# A minibinder on the helix and strands of ribosomal protein S6

A glycine, with no side chain to fill the space above it, lies among the leucines of a helix in *Lasiosphaeria* ribosomal protein S6, the target of this 86-residue minibinder. Every structure and binding effect described here is a computational prediction, not a measurement.

Target: MLYEVIGMVRQGNLNEVKELVLIAGKTVLQQGGVIRDIKNWGTFMLPSSASLNQVRHTRAHYFLMRYDASTKTHREVYRELARDPRVIRATGVTLGNNKLETLSKFGPMNWRRMD

Starting binder: SLEKEYRRFMKKLRKALKKGDTEKSRKLAKKAVKVLAKLVAKEDNEDLEELIAIAKKREKKAKSIEDIKPTFYMLRFIMMFLMDIN

Here is the predicted structure of the unmutated complex.
Amino acid sequence: MLYEVIGMVRQGNLNEVKELVLIAGKTVLQQGGVIRDIKNWGTFMLPSSASLNQVRHTRAHYFLMRYDASTKTHREVYRELARDPRVIRATGVTLGNNKLETLSKFGPMNWRRMD
Amino acid sequence: SLEKEYRRFMKKLRKALKKGDTEKSRKLAKKAVKVLAKLVAKEDNEDLEELIAIAKKREKKAKSIEDIKPTFYMLRFIMMFLMDIN
């Protein structure tokens, strides 16, 4: 099944975003999944301010991952992101069999330009 | 450099996959995995070493275009972290 997760990470350290992407991607790959797309969207306003570890945040570093995985694997990825103290919010969506063939041809990611 | 050689193999692999050329895709995937493994070995990173080991296993078992595509995506994922090391 094709899934998408969006992670909203506390800002200030791009390495935290990279580590979270690595953790989630490792879980997908270890369980036989395929990572189709990763986007580093950079920092944006949250729809509403949120508290993380008693700190109020109005902005977050957004990243997106799209992957093929079992439902079990997707739930584990979501849980890992949602539990992480660096993550303000995580959302997961089932994409089904939409047209992602073109997205599977993404070029190299440039974290600095997106941040 | 190893990075340039990796990028060259991946570019050719993408083209071979689009054409459905299974034998060329297998050979290029094998070469790309070997070069990326050398790059990962320089990094002293246990997570990347684990991922490249998974990529090697999948590449060895991949015989069709549909089985080689997962290897291509995995290599791109691993390389993403190597490009942003500094």
């Amino acid at each position: 099944m094709l899934y998408e997760v969006i992670g909203m990470v506390r800002q200030g350290n791009l390495n935290e975003v990279k580590e979270l992407v690595l953790i989630a991607g490792k879980t997908v790959l270890q369980q036989g999944g395929v990572i189709r797309d990763i986007k580093n969207w950079g920092t944006f306003m949250l729809p509403s301010s949120a508290s993380l570890n008693q700190v109020r945040h109005t902005r977050a570093h957004y990243f997106l991952m799209r992957y093929d995985a079992s439902t079990k694997t997707h739930r584990e990825v979501y849980r890992e992101l949602a539990r992480d103290p660096r993550v303000i919010r995580a959302t997961g969506v089932t994409l089904g069999n939409n047209k992602l063939e073109t997205l599977s041809k993404f070029g190299p990611m440039n974290w600095r330009r997106m941040d | 450099s190893l990075e340039k050689e990796y990028r060259r193999f991946m570019k050719k692999l993408r083209k071979a996959l689009k054409k459905g050329d299974t034998e060329k895709s297998r050979k290029l995937a094998k070469k790309a995995v070997k070069v990326l493994a050398k790059l990962v070995a320089k990094e002293d990173n246990e997570d990347l070493e684990e991922l490249i080991a998974i990529a090697k296993k999948r590449e060895k078992k991949a015989k069709s275009i549909e089985d080689i595509k997962p290897t291509f995506y995995m290599l791109r994922f691993i390389m993403m972290f190597l490009m942003d090391i500094n």

That glycine is Gly25. The binder's fourth helix covers it with Phe77 and extends over neighboring strands and a loop, while its third helix meets the target's Lys26, Leu29 and Gln30. Each step edits the best design so far and is judged against it.

## The target's helix and flanking loop

The first step changes glutamate 50 to serine and leucine 51 to methionine. Predicted affinity is far lower. Glu50 had formed a salt bridge with the target's Lys26 and a hydrogen bond to Gln30, while Leu51 lay against Lys26 and Leu29. Serine is probably too short to substitute, but the variant has no reliable pose to examine.

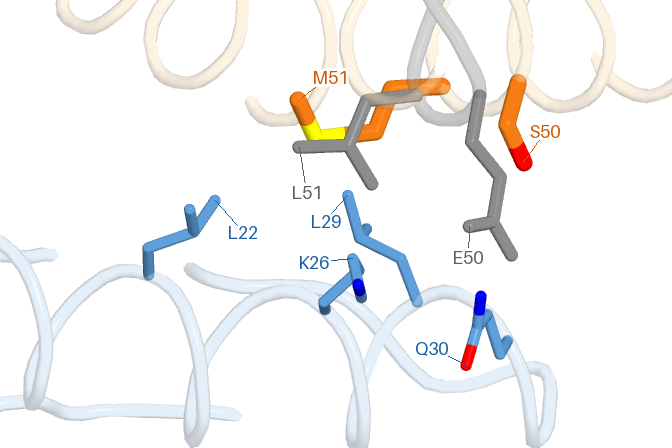
Edits at binder positions 50 and 51 near Lys26, Leu29 and Gln30, with old side chains gray, new ones orange and target residues blue. Only one of the repeated predictions is pictured each time, with dashes for its possible hydrogen bonds; the text goes by what most predictions agree on, which may be fewer bonds.

Next, arginine 7 and arginine 14, in the first helix, both become tyrosine. The predicted effect is neutral. Previously almost free of the target, these positions now touch its loop, Tyr7 at Gly107 and Pro108, Tyr14 at Leu103, without evident benefit.

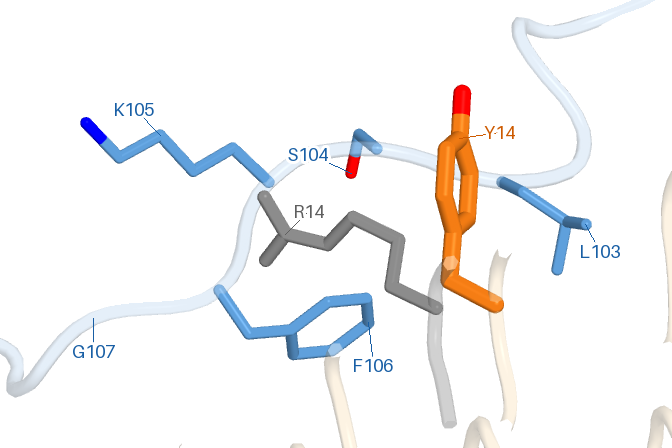
Arginine 14 to tyrosine beside the target's Leu103 and Phe106.

With leucine 51 to serine and isoleucine 54 to lysine, the design is much less likely to bind, by the model. The original pair covered the target's Lys26, Leu29 and Gln30. No dependable pose emerges, but polar replacements plausibly leave this patch without a nonpolar partner.

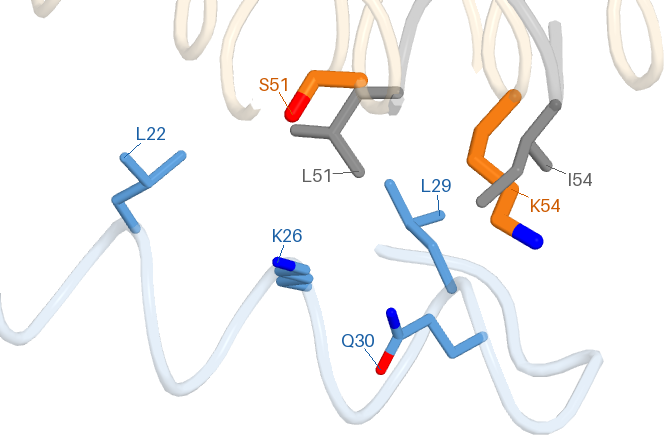
Edits at binder positions 51 and 54 facing the target's Lys26, Leu29 and Gln30.

## Along the binder's fourth helix

Changing phenylalanine 81 to methionine and isoleucine 85 to tyrosine gives higher predicted affinity, and both edits carry forward. Met81 keeps the ring's contacts with the target's Lys18, Val21 and Leu22 and adds a backbone hydrogen bond with Lys18. A flexible chain may fit better here, although Tyr85, which like isoleucine has no lasting contact, could also contribute.

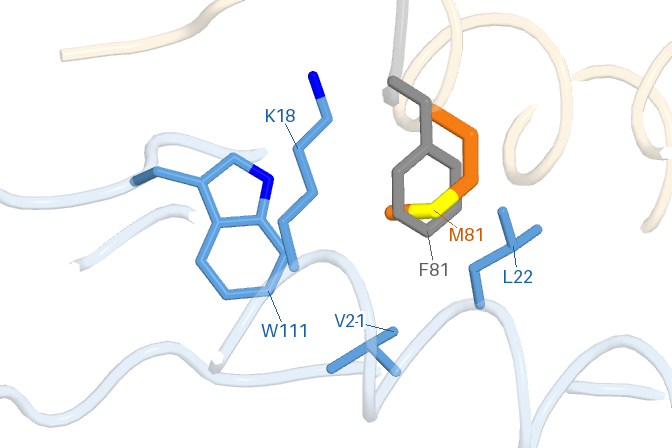
Phenylalanine 81 to methionine beside the target's Lys18, Val21 and Leu22.

The next step combines arginine 7 to glutamine, methionine 80 to aspartate and aspartate 84 to glutamine. It is predicted to bind more weakly. Position 7 had only grazed the target, and Gln84 trades a salt bridge with the target's Lys18 for a backbone hydrogen bond. Asp80 keeps the target's Met109 but loses Ile38, and a charge against this greasy surface is the likeliest cost.

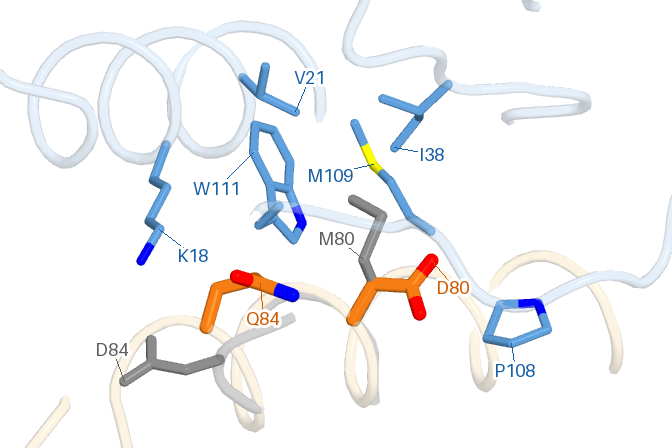
Edits at binder positions 80 and 84 near the target's Lys18, Ile38 and Met109.

Phenylalanine 72 to methionine, methionine 74 to threonine and methionine 79 to phenylalanine follow together. The predicted effect is positive, and this becomes the best design so far. Met72 retains the target's Leu103 but releases Phe106, Thr74 still touches Leu29, and position 79 stays off the interface. The pose shifts, bringing the binder's Ile54 onto Leu29. Smaller side chains may ease the fit, but no single edit can be credited.

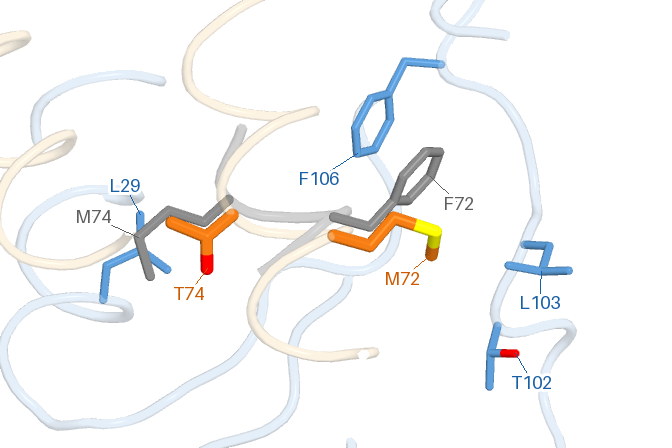
Edits at binder positions 72 and 74 near the target's Leu29, Leu103 and Phe106.

## Around Gly25 and the strand edge

Lysine 11 to phenylalanine, glutamate 50 to serine and phenylalanine 77 to leucine make predicted affinity much lower. Position 11 remains out of contact, and in a different pose Ser50 loses the target's Lys26 and Gln30. Leu77 still meets Val21, Leu22 and Gly25, but not Leu29, Ile35 or Ile38, suggesting that it is too small to span helix and strand.

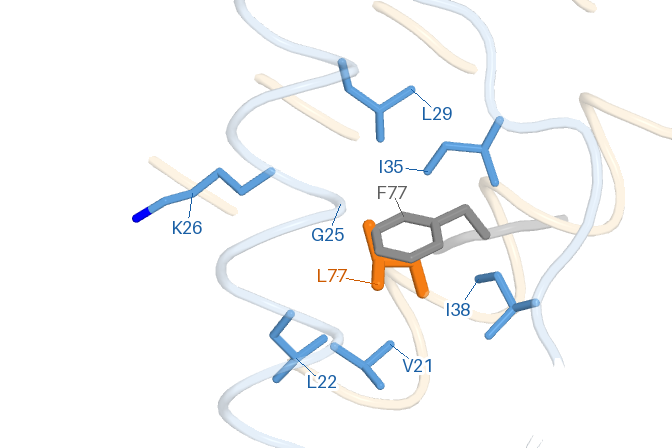
Phenylalanine 77 to leucine among the target's Gly25, Leu29, Ile35 and Ile38.

Arginine 7 to glutamine with lysine 69 to aspartate leaves predicted affinity about level. Position 7 stays clear of the target. Lys69 only brushed the target's Thr102, whereas Asp69 pairs with Arg36. The shifted pose separates the binder's Phe77 from Leu22, perhaps offsetting the new salt bridge.

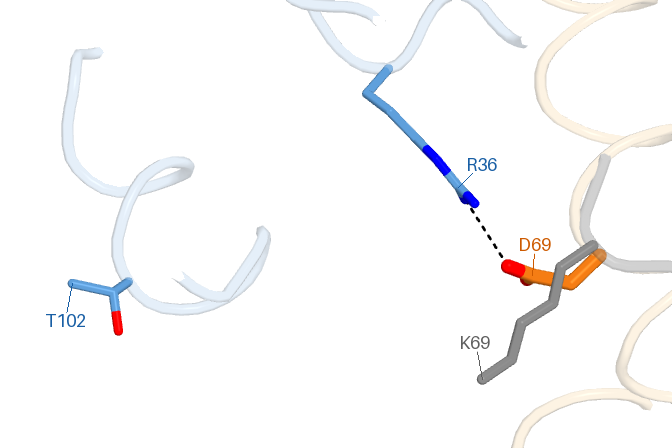
Lysine 69 to aspartate near the target's Arg36 and Thr102.

After proline 70 to aspartate and aspartate 84 to glutamine, the design is about as likely to bind, by the model. Asp70 keeps the target's Val34 and adds a salt bridge to Arg36, while Gln84 engages Lys18 more closely. Again the pose moves, and the binder's Phe77 leaves Val21 and Leu22.

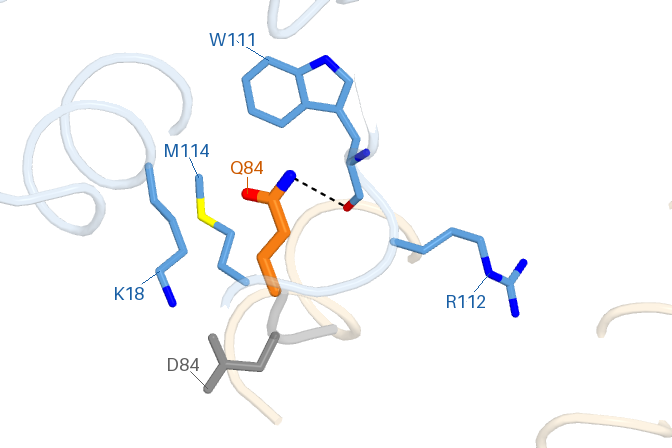
Aspartate 84 to glutamine beside the target's Lys18 and Trp111.

Leucine 51 to proline, phenylalanine 77 to tyrosine and tyrosine 85 to phenylalanine have little predicted effect. In a shifted pose, Tyr77 keeps the ring over the target's Gly25 and hydrogen-bonds to the backbone of Val21 and Leu22. Phe85 gains contacts including Lys18 and Ile38. Proline usually strains a helix, yet Pro51 preserves nonpolar contact with Lys26 and Leu29.

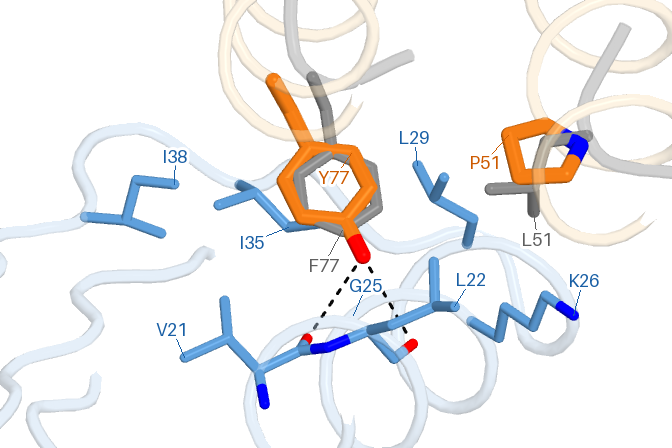
Edits at binder positions 51 and 77 around the target's Gly25, Lys26 and Leu29.

## From the Phe106 loop back to Leu29

Threonine 71 to alanine, methionine 72 to tyrosine and arginine 76 to lysine leave predicted binding essentially unchanged. Position 71 makes no contact either way. As the pose adjusts, Lys76 lets go of the target's Phe106 and Tyr72 moves to it from Leu103, so the loop seems to accept different partners.

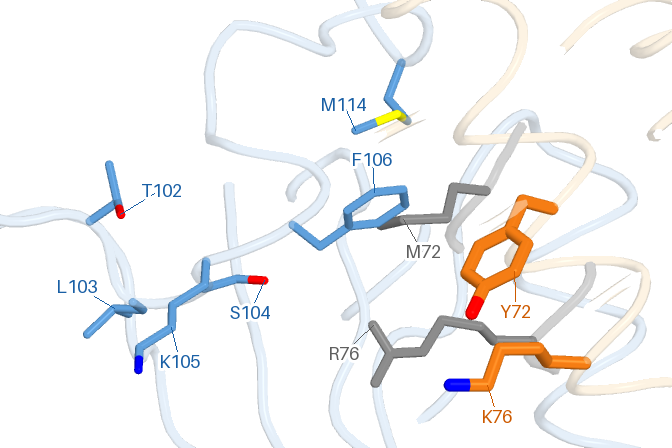
Edits at binder positions 72 and 76 beside the target's Leu103 and Phe106.

With proline 70 to threonine, leucine 75 to phenylalanine and phenylalanine 77 to glutamine, the predicted effect is strongly negative. Pro70 had touched the target's Val34, and Leu75 had no stable contact. The variant's placement is uncertain, but polar glutamine seems a poor substitute for a ring in the nonpolar hollow at Gly25.

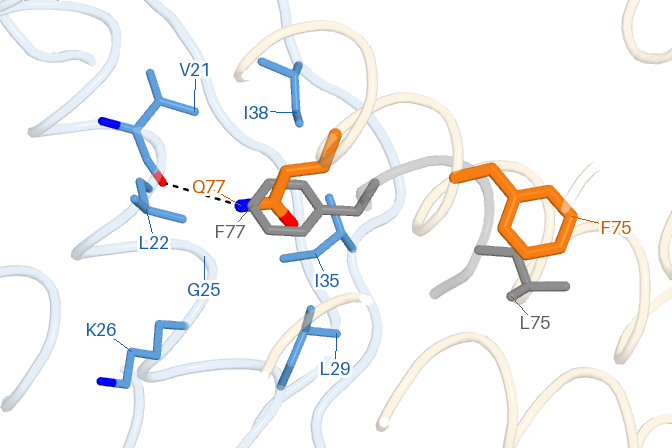
Edits at binder positions 75 and 77 near the target's Gly25, Leu29 and Ile38.

Arginine 7 to glutamate, isoleucine 54 to threonine and leucine 82 to tryptophan yield a design predicted to bind more weakly. Positions 7 and 82 remain off the target. Ile54 rested against the target's Leu29 and Gln30, whereas the smaller, more polar threonine only skims Leu29, a plausible source of the loss.

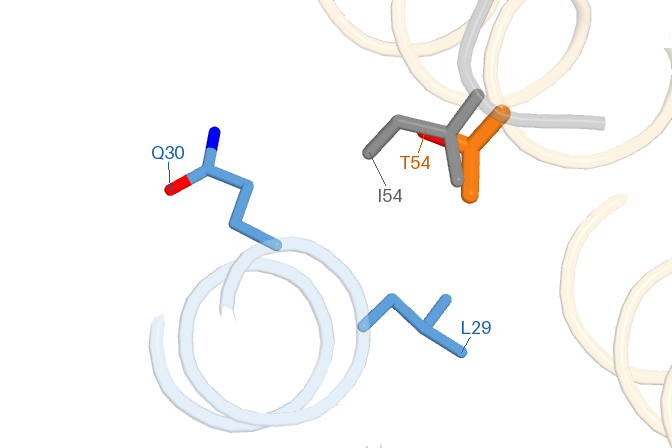
Isoleucine 54 to threonine facing the target's Leu29 and Gln30.

## The rim and the helix face

The next step takes arginine 14 to methionine, leucine 82 to asparagine and tyrosine 85 to methionine. Predicted affinity holds steady. Met14 touches the target's Leu103 as arginine did, so charge seems dispensable there. Asn82 makes no contact, and position 85 moves from grazing Met109 and Asn110 to meeting Leu22.

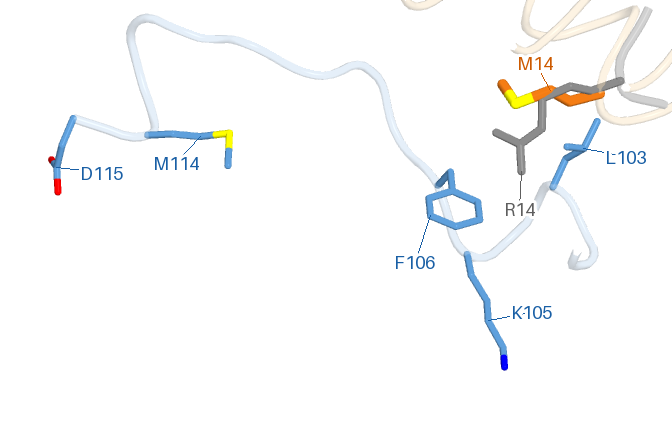
Arginine 14 to methionine near the target's Leu103 and Phe106.

For arginine 14 to glutamine, glutamate 50 to tryptophan and leucine 82 to histidine, the predicted effect is negligible. Gln14 hydrogen-bonds to the backbone of the target's Leu103, and His82 brushes Lys18. Trp50 replaces polar bonds by lying across Lys26 and Gln30, possibly compensating for contacts that the binder's Leu51 and Ile54 lose.

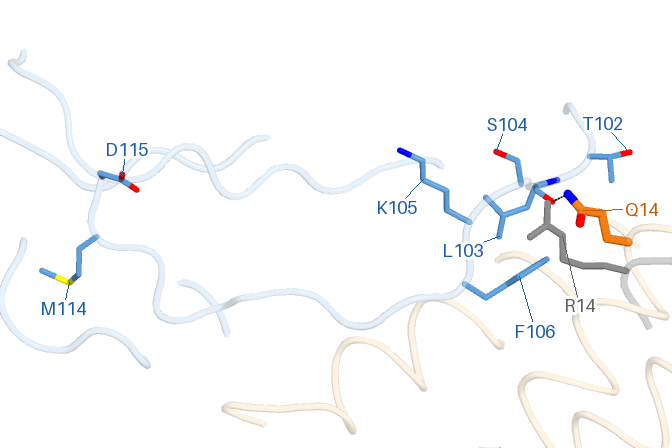
Arginine 14 to glutamine beside the target's Thr102, Leu103 and Phe106.

Methionine 10 to isoleucine, glutamate 50 to glutamine and aspartate 84 to glutamate leave the design predicted to bind about as tightly. Position 10 stays out of contact, and the longer Glu84 reaches the target's Lys18 and Trp111. Gln50 only grazes Lys26 and Gln30, again suggesting that the salt bridge is optional.

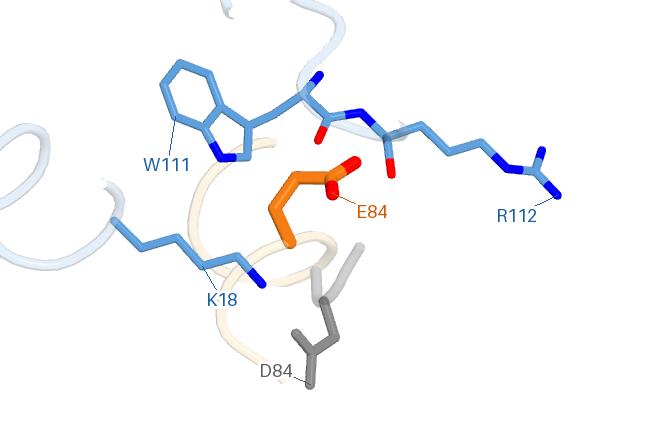
Aspartate 84 to glutamate near the target's Lys18 and Trp111.

Leucine 51 to arginine, isoleucine 54 to threonine and leucine 75 to methionine make binding far less likely, by the model. Leu75 lay off the interface, but the other two flanked the target's Leu29. Arginine would also put positive charge beside Lys26, though without a trustworthy pose this remains an inference.

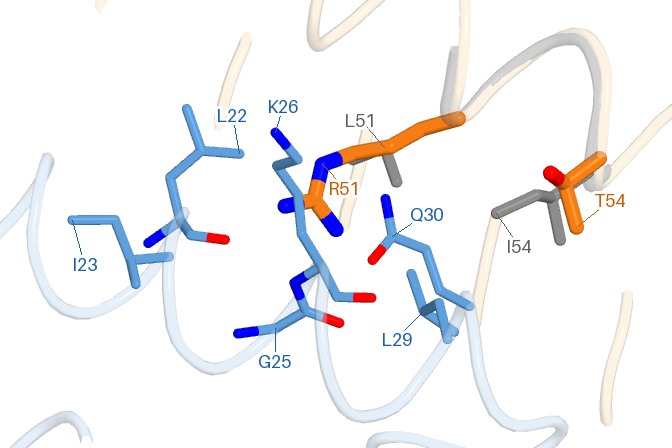
Edits at binder positions 51 and 54, overlaid on the earlier pose, near the target's Lys26, Leu29 and Gln30.

Arginine 76 to lysine, phenylalanine 77 to tyrosine and aspartate 84 to glutamine bring no clear change in predicted affinity. Lys76 keeps the target's Phe106, and Gln84 gains contacts with Lys18, Met109 and Trp111. Tyr77 again spans the hollow and bonds to the backbone of Val21 and Leu22, so its hydroxyl appears tolerated.

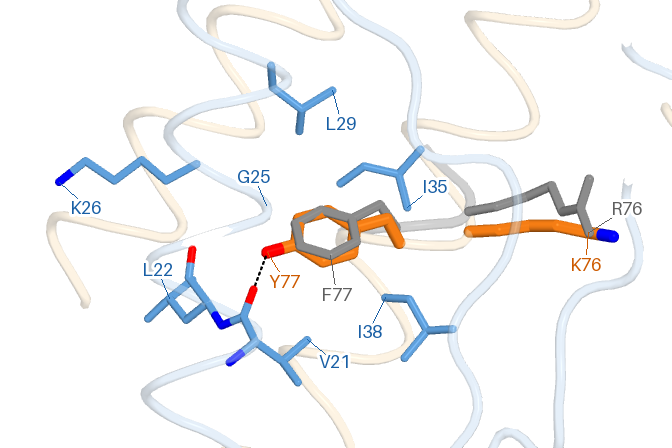
Edits at binder positions 76 and 77, with the target's Val21, Leu22 and Gly25.

## The whole interface

The best design overall carries Met72, Thr74, Phe79, Met81 and Tyr85. It is predicted to bind far more tightly than the start, with a confidently modelled interface.

Final binder: SLEKEYRRFMKKLRKALKKGDTEKSRKLAKKAVKVLAKLVAKEDNEDLEELIAIAKKREKKAKSIEDIKPTMYTLRFIFMMLMDYN

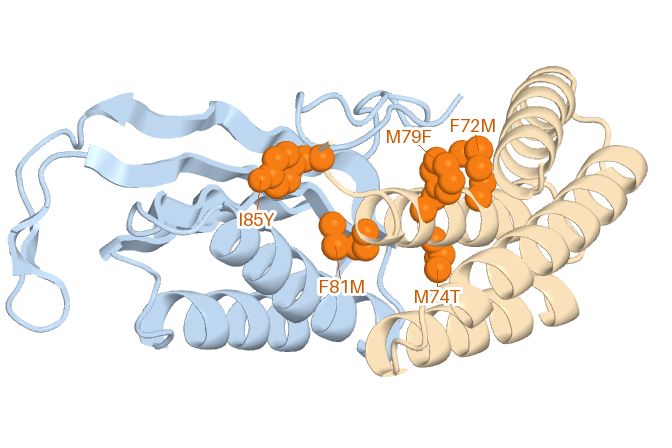
The final complex, target pale blue and binder pale orange, with side chains that differ from the start as orange spheres.

The predictions favor an aromatic ring at binder position 77, phenylalanine or tyrosine, reaching across the target's Gly25 to Ile35 and Ile38. Nearby they favor methionine at 80 against Ile38 and at 81 against Val21 and Leu22, with Met72 and Thr74 supported only as part of a combined change. On the third helix, leucine at 51 and isoleucine at 54 suit the target's Leu29, and position 50 accepts glutamate, glutamine or tryptophan, all longer than serine.

Since these edits come in groups, the cautions are inferences: avoid leucine or glutamine at 77, aspartate at 80, serine at 50, lysine or threonine at 54, and serine, arginine or even methionine at 51. Extra loop contacts and salt bridges to the target's Arg36 bring no net predicted gain. What the predictions favor most is a well-fitted nonpolar surface over Gly25 and Leu29.